The surface this binder covers is mostly loop, part nonpolar and part charged, on a GAF domain-containing protein from a Chloroflexota bacterium. The binder, a 78-residue miniprotein, meets it with two helices. All complexes here are models, and the binding outcomes are predictions drawn from them rather than measurements.

Target: MINSPAEDKVLTTLRSNLQSPISNLLGLLAATLHDNFPHYTGVYIYLLEGETLVLGPYRGRPTEHTRIPIGAGICGRAARVKETVVVDDVNADAEYIACSLQTRSEIVVPIMRDGRVFGEIDIDSDAPAAFTARDREFLEEIARLLALIWG

Starting binder: GLRGQIAAVQRKKQALSDQFEALTAQKKAVKAQKAADPARGAEYQRQIDAIDYQKKILVKQTGVLYREEDRLQALLAQ

Folding the sequences together gives this model.
């Protein structure tokens, strides 16, 4: 599969910084995704600590959801089912917990290895149905790279 | 016209967003009060729950407005 220029830029940036502490790499990832994809209105990296998703680096609107139980929200659902969750209309999803009323769609991609979830890439968009199969494949590739170096 | 109707829906969405942000700020204040006065924790928790319920109503209302706006935009595109 051929990457777009924006996808290549993010992957090159990530691969060039694999020796950085993981916290710095996650901050760089949030910034690079946000800055190179206009429909990625907010990019939030969550770290799974026990049964709680704890907000790490992010770019976007501030959120009150700095600690999310695994039983709650779209982020909790992704961690529980251990699969990417794509929500084309957040206002129609029963588990959606709003940070702002501007958000229309969301994708949550777990960062995992050997059935263990380490964290999640949570991206929201003010555009409806903003996340295509290509976005999913691209973000899952990033998650796989992060899982290899997560420790 | 359609553009006027769309503008009206957008103003309603903005009003709901303003109310949502005010409730978020109110919730933050009540959480700080709860942290500072644990003896009344249940009372503050009931206030937090009421605010969260109000915010859920705003989310539902916003969804209705988005669907209305989408319909109007589709008519305009014809």
């Amino acid at each position: 599969m051929i990457n777009s220029p924006a996808e290549d830029k993010v992957l090159t940036t990530l691969r060039s910084n694999l020796q950085s502490p993981i916290s710095n790499l996650l901050g760089l990832l949030a910034a690079t995704l946000h800055d190179n994809f206009p429909h990625y209105t907010g990019v939030y990296i969550y770290l799974l600590e026990g049964e709680t998703l704890v907000l790490g680096p992010y770019r976007g609107r501030p959120t009150e959801h700095t600690r999310i139980p695994i039983g709650a929200g779209i982020c909790g659902r992704a961690a529980r089912v251990k699969e990417t969750v794509v929500v084309d209309d957040v206002n129609a999803d029963a588990e959606y917990i709003a940070c702002s009323l501007q958000t229309r769609s969301e994708i949550v991609v777990p960062i995992m290895r050997d059935g263990r979830v380490f964290g999640e890439i949570d991206i929201d968009s003010d555009a409806p149905a903003a996340f295509t199969a290509r976005d999913r494949e691209f973000l899952e590739e990033i998650a796989r790279l992060l899982a290899l170096i997560w420790g | 016209g359609l553009r006027g109707q769309i503008a009206a829906v957008q103003r309603k969405k903005q009003a709901l967003s303003d109310q949502f942000e005010a409730l978020t700020a109110q919730k933050k204040a009540v959480k700080a009060q709860k942290a500072a006065d644990p003896a009344r924790g249940a009372e503050y928790q009931r206030q937090i729950d009421a605010i969260d319920y109000q915010k859920k109503i705003l989310v539902k209302q916003t969804g209705v407005l988005y669907r209305e706006e989408d319909r109007l935009q589709a008519l305009l595109a014809q």

Every replacement is in the binder. Each mutant is made from the baseline, the best design so far, and compared with it.

The first mutant changes lysine 27 to glutamate, in helix 1, where the lysine forms a salt bridge with target Glu64. With this replacement, predicted affinity decreases. Glu27 puts one negative charge beside another, and new contacts from binder Val59 to target Asn91 and binder Arg67 to target Asp89 apparently do not compensate.

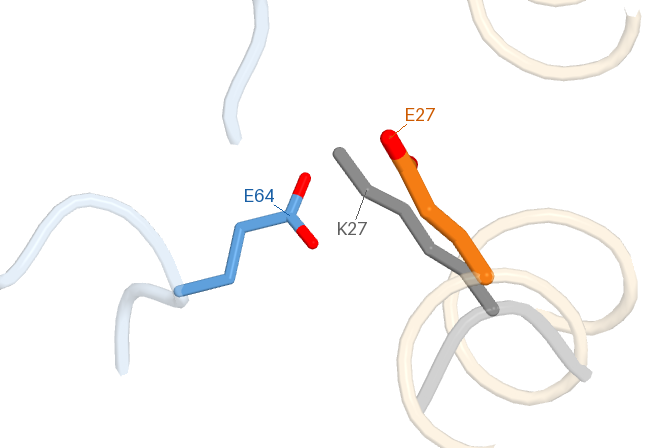
Lysine 27 to glutamate beside target Glu64, with the old side chain gray, the new one orange and the target blue. The close-ups each come from a single predicted structure, whose polar contacts are dashed; some don't hold up in repeat predictions, and the text doesn't count them.

The next combines phenylalanine 20 to glutamate, lysine 27 to glutamine and tyrosine 66 to methionine. Phe20, in helix 1, rests on the target loop of Ala98, Cys99, Ser100 and Leu101, and Lys27 pairs with target Glu64. Tyr66, in helix 2, hydrogen-bonds to the target's Leu101 backbone and lies against its Arg104. Modeled binding deteriorates sharply. No reliable pose emerges, and the replacements cannot be judged separately.

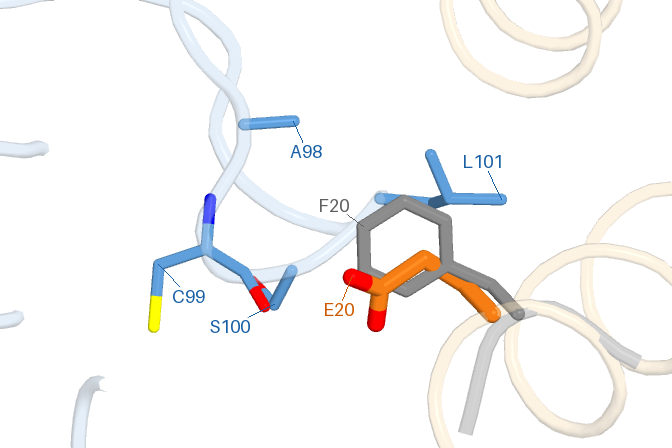
Phenylalanine 20 to glutamate, laid onto the earlier pose, with target Ala98 to Leu101.

Phenylalanine 20 to valine alters only the residue on that loop. Predicted association is strongly disfavored relative to the baseline. The model cannot place the binder with confidence; valine is probably too small to cover the surface under the ring.

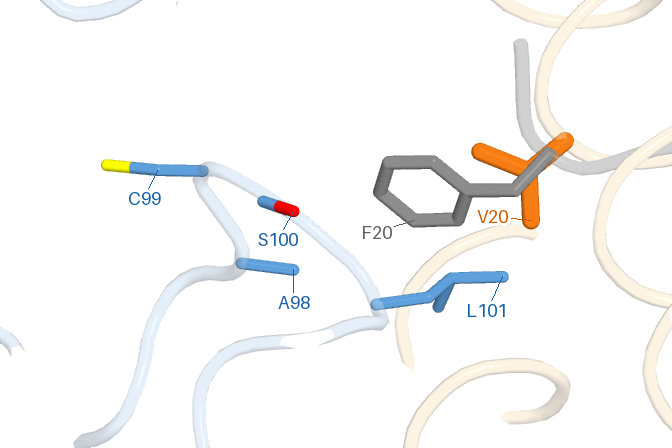
Phenylalanine 20 to valine, with target Ala98 to Leu101.

Threonine 62 to asparagine changes a helix 2 residue that leans on target Leu101. The computed verdict on binding: improved. Asn62 keeps that contact and hydrogen-bonds to the Leu101 backbone, while binder Tyr66 loses its bond there. The amide may be the better-placed partner for this backbone. This mutant becomes the baseline.

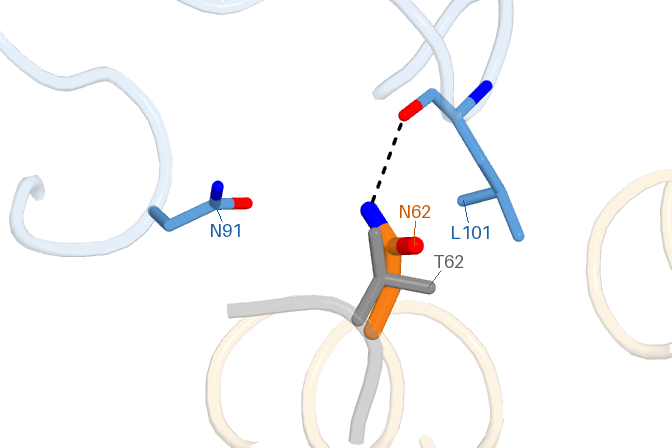
Threonine 62 to asparagine, with target Asn91 and Leu101.

Serine 17 to threonine falls in helix 1, where the serine grazes target Leu101 and Gln102. Affinity is expected to stay about the same. Thr17 touches them just as lightly, suggesting room for a methyl group at this edge. Binder Val59 gains contact with target Ala98, to no evident benefit, and Ser17 stays.

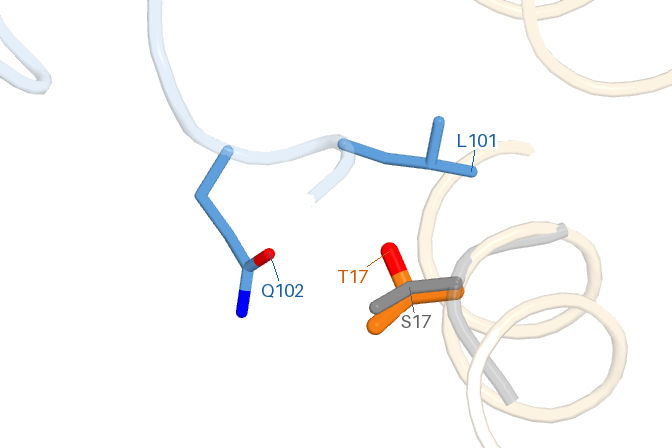
Serine 17 to threonine, with target Leu101 and Gln102.

Asparagine 62 to aspartate puts a charge on the residue bonded to the target's Leu101 backbone. Predicted binding deteriorates greatly. Asp62 still touches Leu101 but loses the hydrogen bond, plausibly because a carboxylate cannot donate one. It forms a salt bridge with target Arg104, while binder Asp70 loses its own and binder Lys13 ends up near that like-charged arginine.

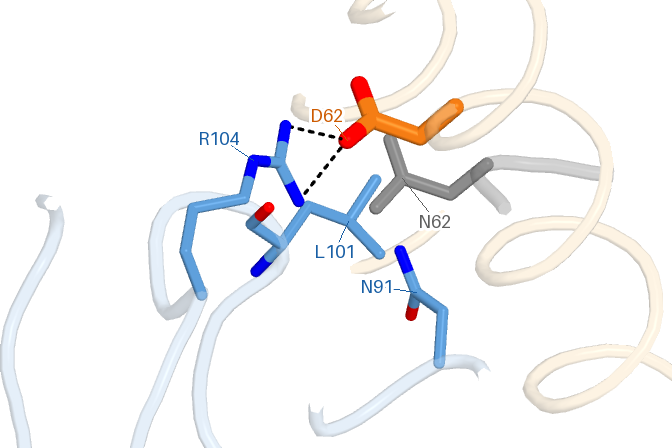
Asparagine 62 to aspartate, with target Asn91, Leu101 and Arg104.

Phenylalanine 20 to tyrosine adds a hydroxyl to the ring lying along target Ala98 to Leu101. The modeled association is less favorable than the baseline's. Tyr20 hydrogen-bonds to the Ala98 backbone, but its packing shrinks to Leu101. Broad contact seems worth more here than the new bond.

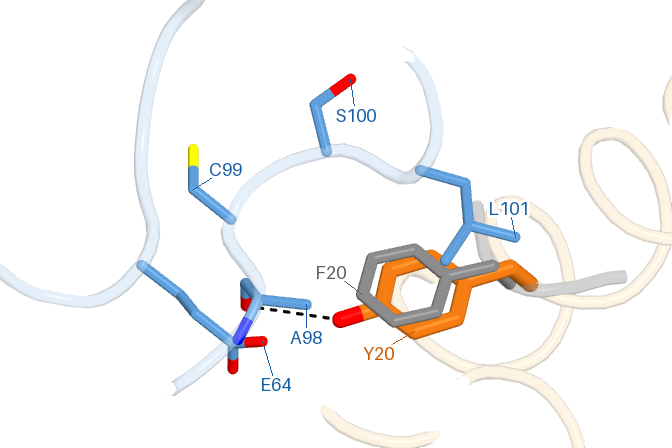
Phenylalanine 20 to tyrosine, with target Glu64 and Ala98 to Leu101.

Another mutant joins lysine 27 to isoleucine, asparagine 62 to tyrosine and aspartate 70 to glutamate. The original residues engage the target's Glu64, Leu101 and Arg104, respectively, the last through a salt bridge from helix 2. The predicted verdict: much worse. No dependable pose is found. Disturbing several polar contacts together may be too much, but no single replacement can be blamed.

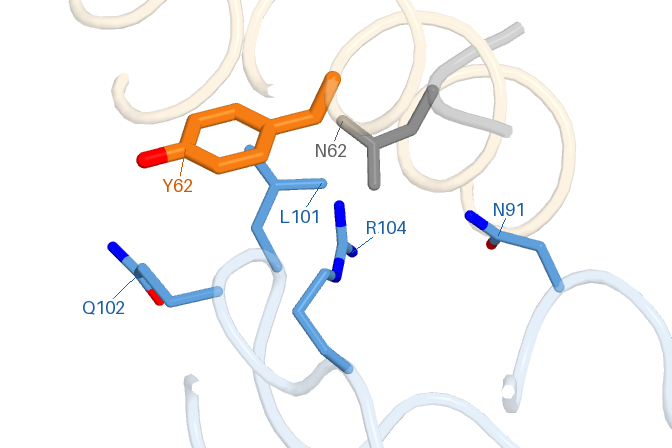
Asparagine 62 to tyrosine, with target Asn91, Leu101, Gln102 and Arg104.

Threonine 24 to tyrosine enlarges a helix 1 residue that only brushes target Glu64. In this case, predicted affinity falls steeply. Tyr24 presses against Glu64, and no contact is lost that would explain the drop. The ring might crowd a charged group that prefers water and lysine partners.

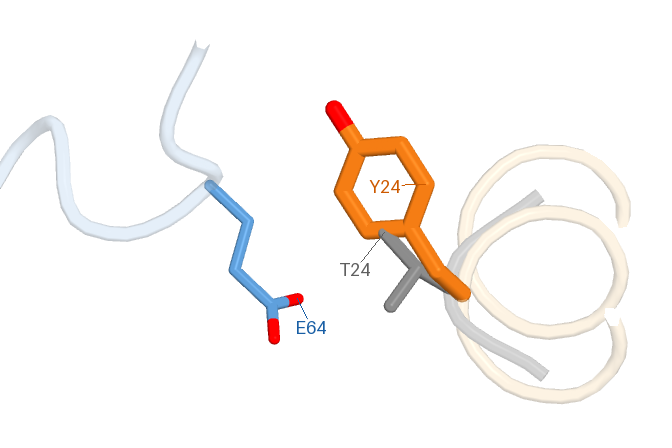
Threonine 24 to tyrosine, with target Glu64.

Asparagine 62 to leucine swaps the amide bonded to the target's Leu101 backbone for a hydrocarbon of similar size. Computed binding deteriorates severely. The complex has no trustworthy pose, which suggests that filling the space is not enough without a polar group.

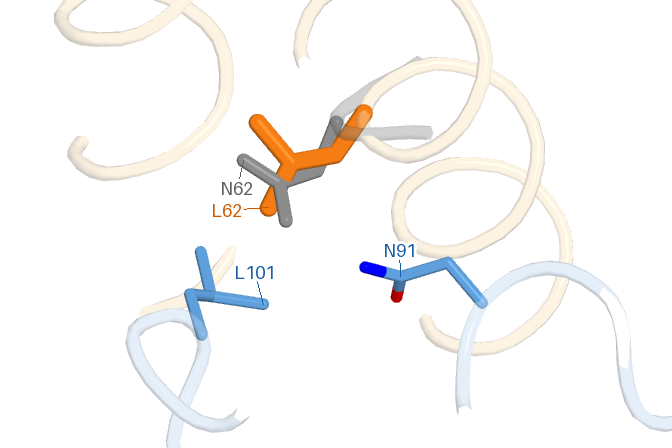
Asparagine 62 to leucine, with target Asn91 and Leu101.

Phenylalanine 20 to histidine offers a different ring to target Ala98 through Leu101. Association is predicted to be disfavored against the baseline. His20 packs against Leu101 alone, likely because its smaller, more polar ring covers the loop less well.

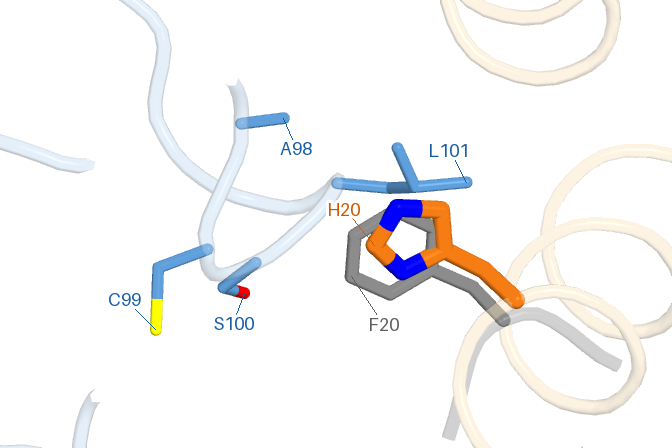
Phenylalanine 20 to histidine, with target Ala98 to Leu101.

Tyrosine 66 to asparagine removes a ring that now just lies against target Arg104. The modeled binding verdict: improved. Asn66 still meets Arg104 and adds a hydrogen bond to target Asn91, in a nearby helix. That bond probably supplies the gain, even though binder Lys13 now sits near the positive Arg104. The baseline now carries Asn62 and Asn66.

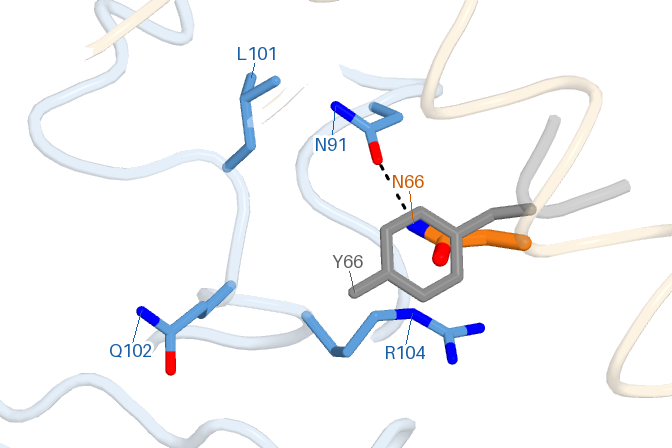
Tyrosine 66 to asparagine, with target Asn91, Leu101, Gln102 and Arg104.

Asparagine 62 to leucine is tested on this new baseline, where Asn62 still bonds to the target's Leu101 backbone. Affinity is expected to decrease greatly. This time there is a pose: Leu62 touches Leu101 without the hydrogen bond, and binder Asn66 loses its bond to target Asn91. Asn62 may therefore also help position its neighbor one helical turn away.

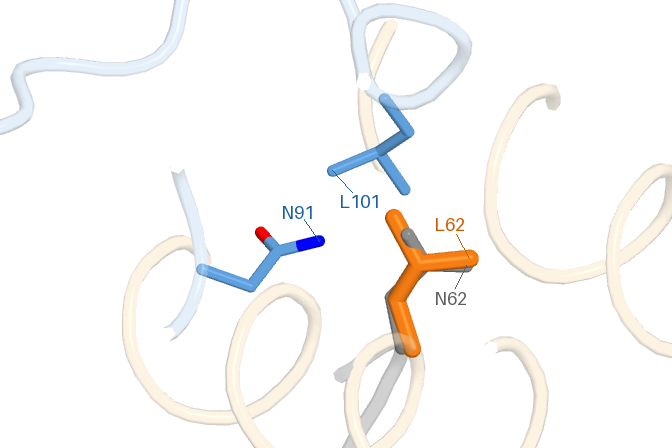
Asparagine 62 to leucine, with target Asn91 and Leu101.

Isoleucine 57 to threonine changes a helix 2 residue with no lasting target contact. Predicted binding remains comparable. Thr57 makes none either, which likely explains the indifference, and Ile57 is kept.

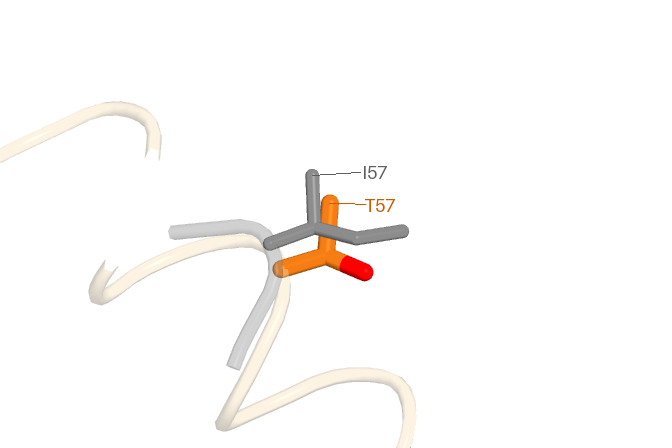
Isoleucine 57 to threonine, with no target residue close enough to draw.

Threonine 24 to tyrosine also returns, again at the fringe of target Glu64. The computed association is disfavored relative to the baseline. Tyr24 settles on Glu64 as before. The penalty is milder this time, but added contact helps in neither background.

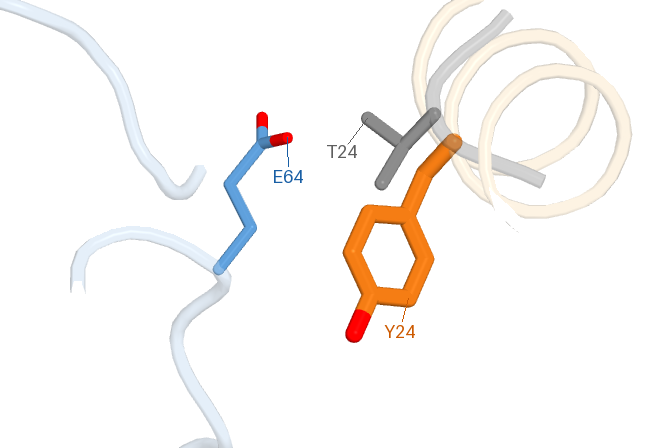
Threonine 24 to tyrosine, with target Glu64.

Phenylalanine 20 to isoleucine puts a branched chain in place of the ring on target Ala98 to Leu101. The predicted verdict: far worse. Ile20 reaches only Leu101. Binder Val59 shifts from target Leu101 to Asn91, binder Asn62 gains a hydrogen bond to Asn91, and binder Lys13 leaves target Arg104. Hydrophobicity alone seems insufficient, and the flat ring may help seat the whole interface.

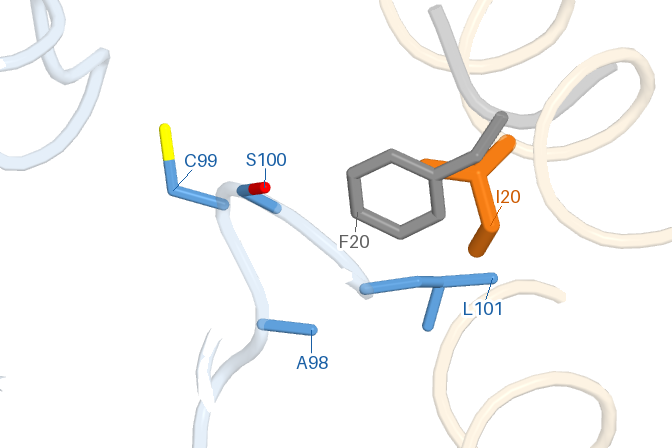
Phenylalanine 20 to isoleucine, with target Ala98 to Leu101.

A further mutant combines phenylalanine 20 to isoleucine, lysine 27 to methionine and asparagine 66 to aspartate. On the target, Phe20 covers Ala98 to Leu101, Lys27 pairs with Glu64, and Asn66 meets Asn91 and Arg104. With these replacements, modeled affinity drops sharply. No convincing pose results. Ile20 is costly enough alone to account for this, so little is learned about the other two.

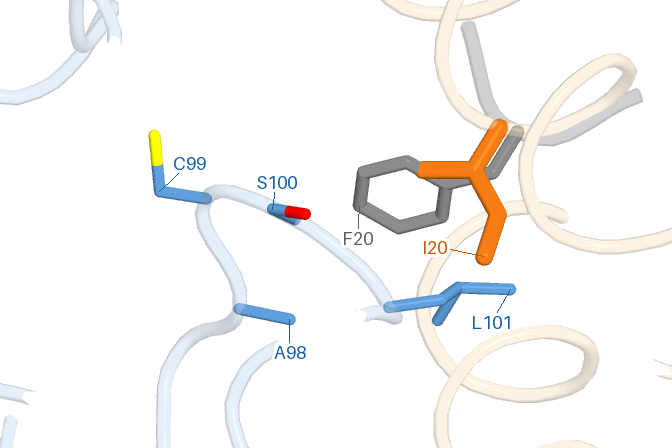
Phenylalanine 20 to isoleucine, laid onto the earlier pose, with target Ala98 to Leu101.

Glutamate 21 to aspartate, valine 59 to phenylalanine and arginine 67 to lysine come together. Glu21, in helix 1, skims target Cys99 and Ser100; in helix 2, Val59 rests on target Leu101 and Arg67 has no persistent partner. Predicted binding improves. Phe59 spreads over target Val90, Asn91, Tyr96, Ala98 and Leu101, a largely nonpolar patch suited to a ring, while Asp21 and Lys67 make no stable contact. The contacts point toward Phe59, but no mutant isolates it, so the credit stays with the set. All three enter the baseline.

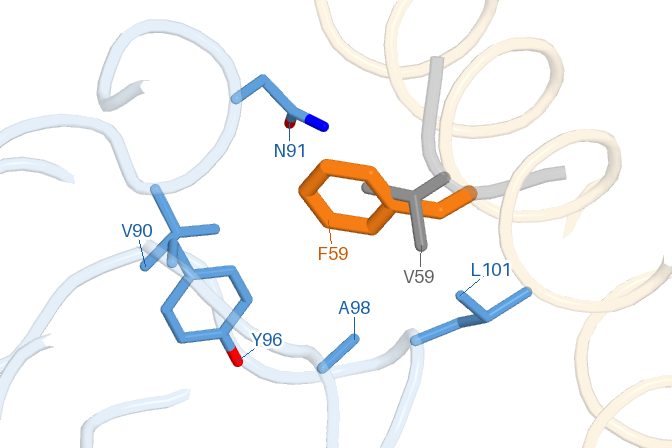
Valine 59 to phenylalanine, with target Val90, Asn91, Tyr96, Ala98 and Leu101.

The next mutant carries leucine 16 to isoleucine, lysine 27 to glutamate and asparagine 66 to glutamate. Leu16, in helix 1, lightly touches target Leu101, Lys27 pairs with target Glu64, and Asn66 meets target Asn91 and Arg104. Modeled association is heavily disfavored against the baseline. Ile16 remains peripheral, and Glu66 keeps both contacts while adding a salt bridge to Arg104. Binder Lys67 pairs with target Asp89, and binder Lys13 moves away from Arg104. Glu27, however, faces the like charge of Glu64. Its earlier result makes it a suspect, though the other replacements may contribute.

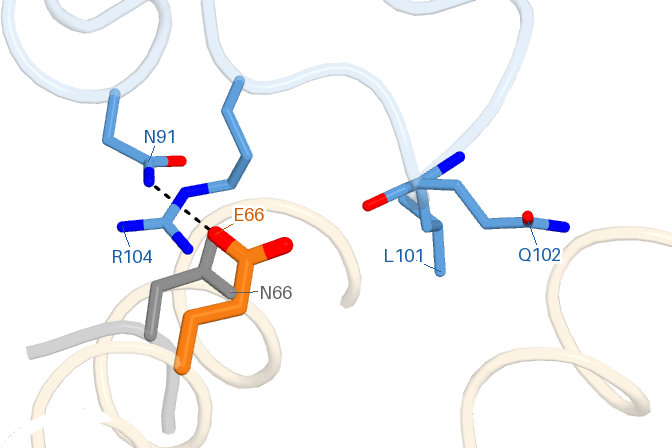
Asparagine 66 to glutamate, with target Asn91, Leu101, Gln102 and Arg104.

The best design overall carries glutamate 21 to aspartate, valine 59 to phenylalanine, threonine 62 to asparagine, tyrosine 66 to asparagine and arginine 67 to lysine. It is predicted to bind far better than the starting binder, with a confidently modeled interface.

Final binder: GLRGQIAAVQRKKQALSDQFDALTAQKKAVKAQKAADPARGAEYQRQIDAIDYQKKILFKQNGVLNKEEDRLQALLAQ

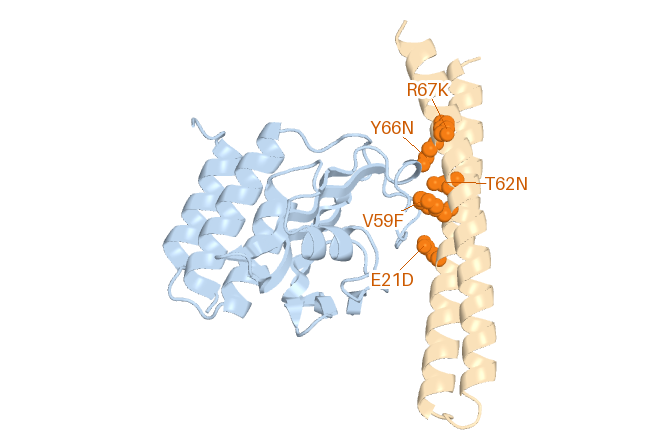
The whole final complex, with the target pale blue, the binder pale orange and side chains that differ from the start as orange spheres.

Against this target, the predictions favor a binder that surrounds the Ala98 to Leu101 loop with aromatic rings and well-placed amides. Binder position 20 wants phenylalanine: more polar rings do worse, and branched aliphatic chains far worse. Phenylalanine at 59 extends coverage toward target Val90 and Tyr96, although its benefit is seen only in combination. Asparagine is favored at 62, for the target's Leu101 backbone, and at 66, for its Asn91 and Arg104.

Around this center, the favored design holds target Glu64 with Lys27 and Lys55, and target Arg104 with Asp70, though the last two binder residues are never tested alone. Binder positions 17 and 57 tolerate threonine. The predictions argue against a negative charge at 27, tyrosine in place of the small Thr24, and aspartate or leucine at 62. They also argue against gaining a new hydrogen bond or salt bridge at the cost of the ring packing at 20 or the backbone bond at 62.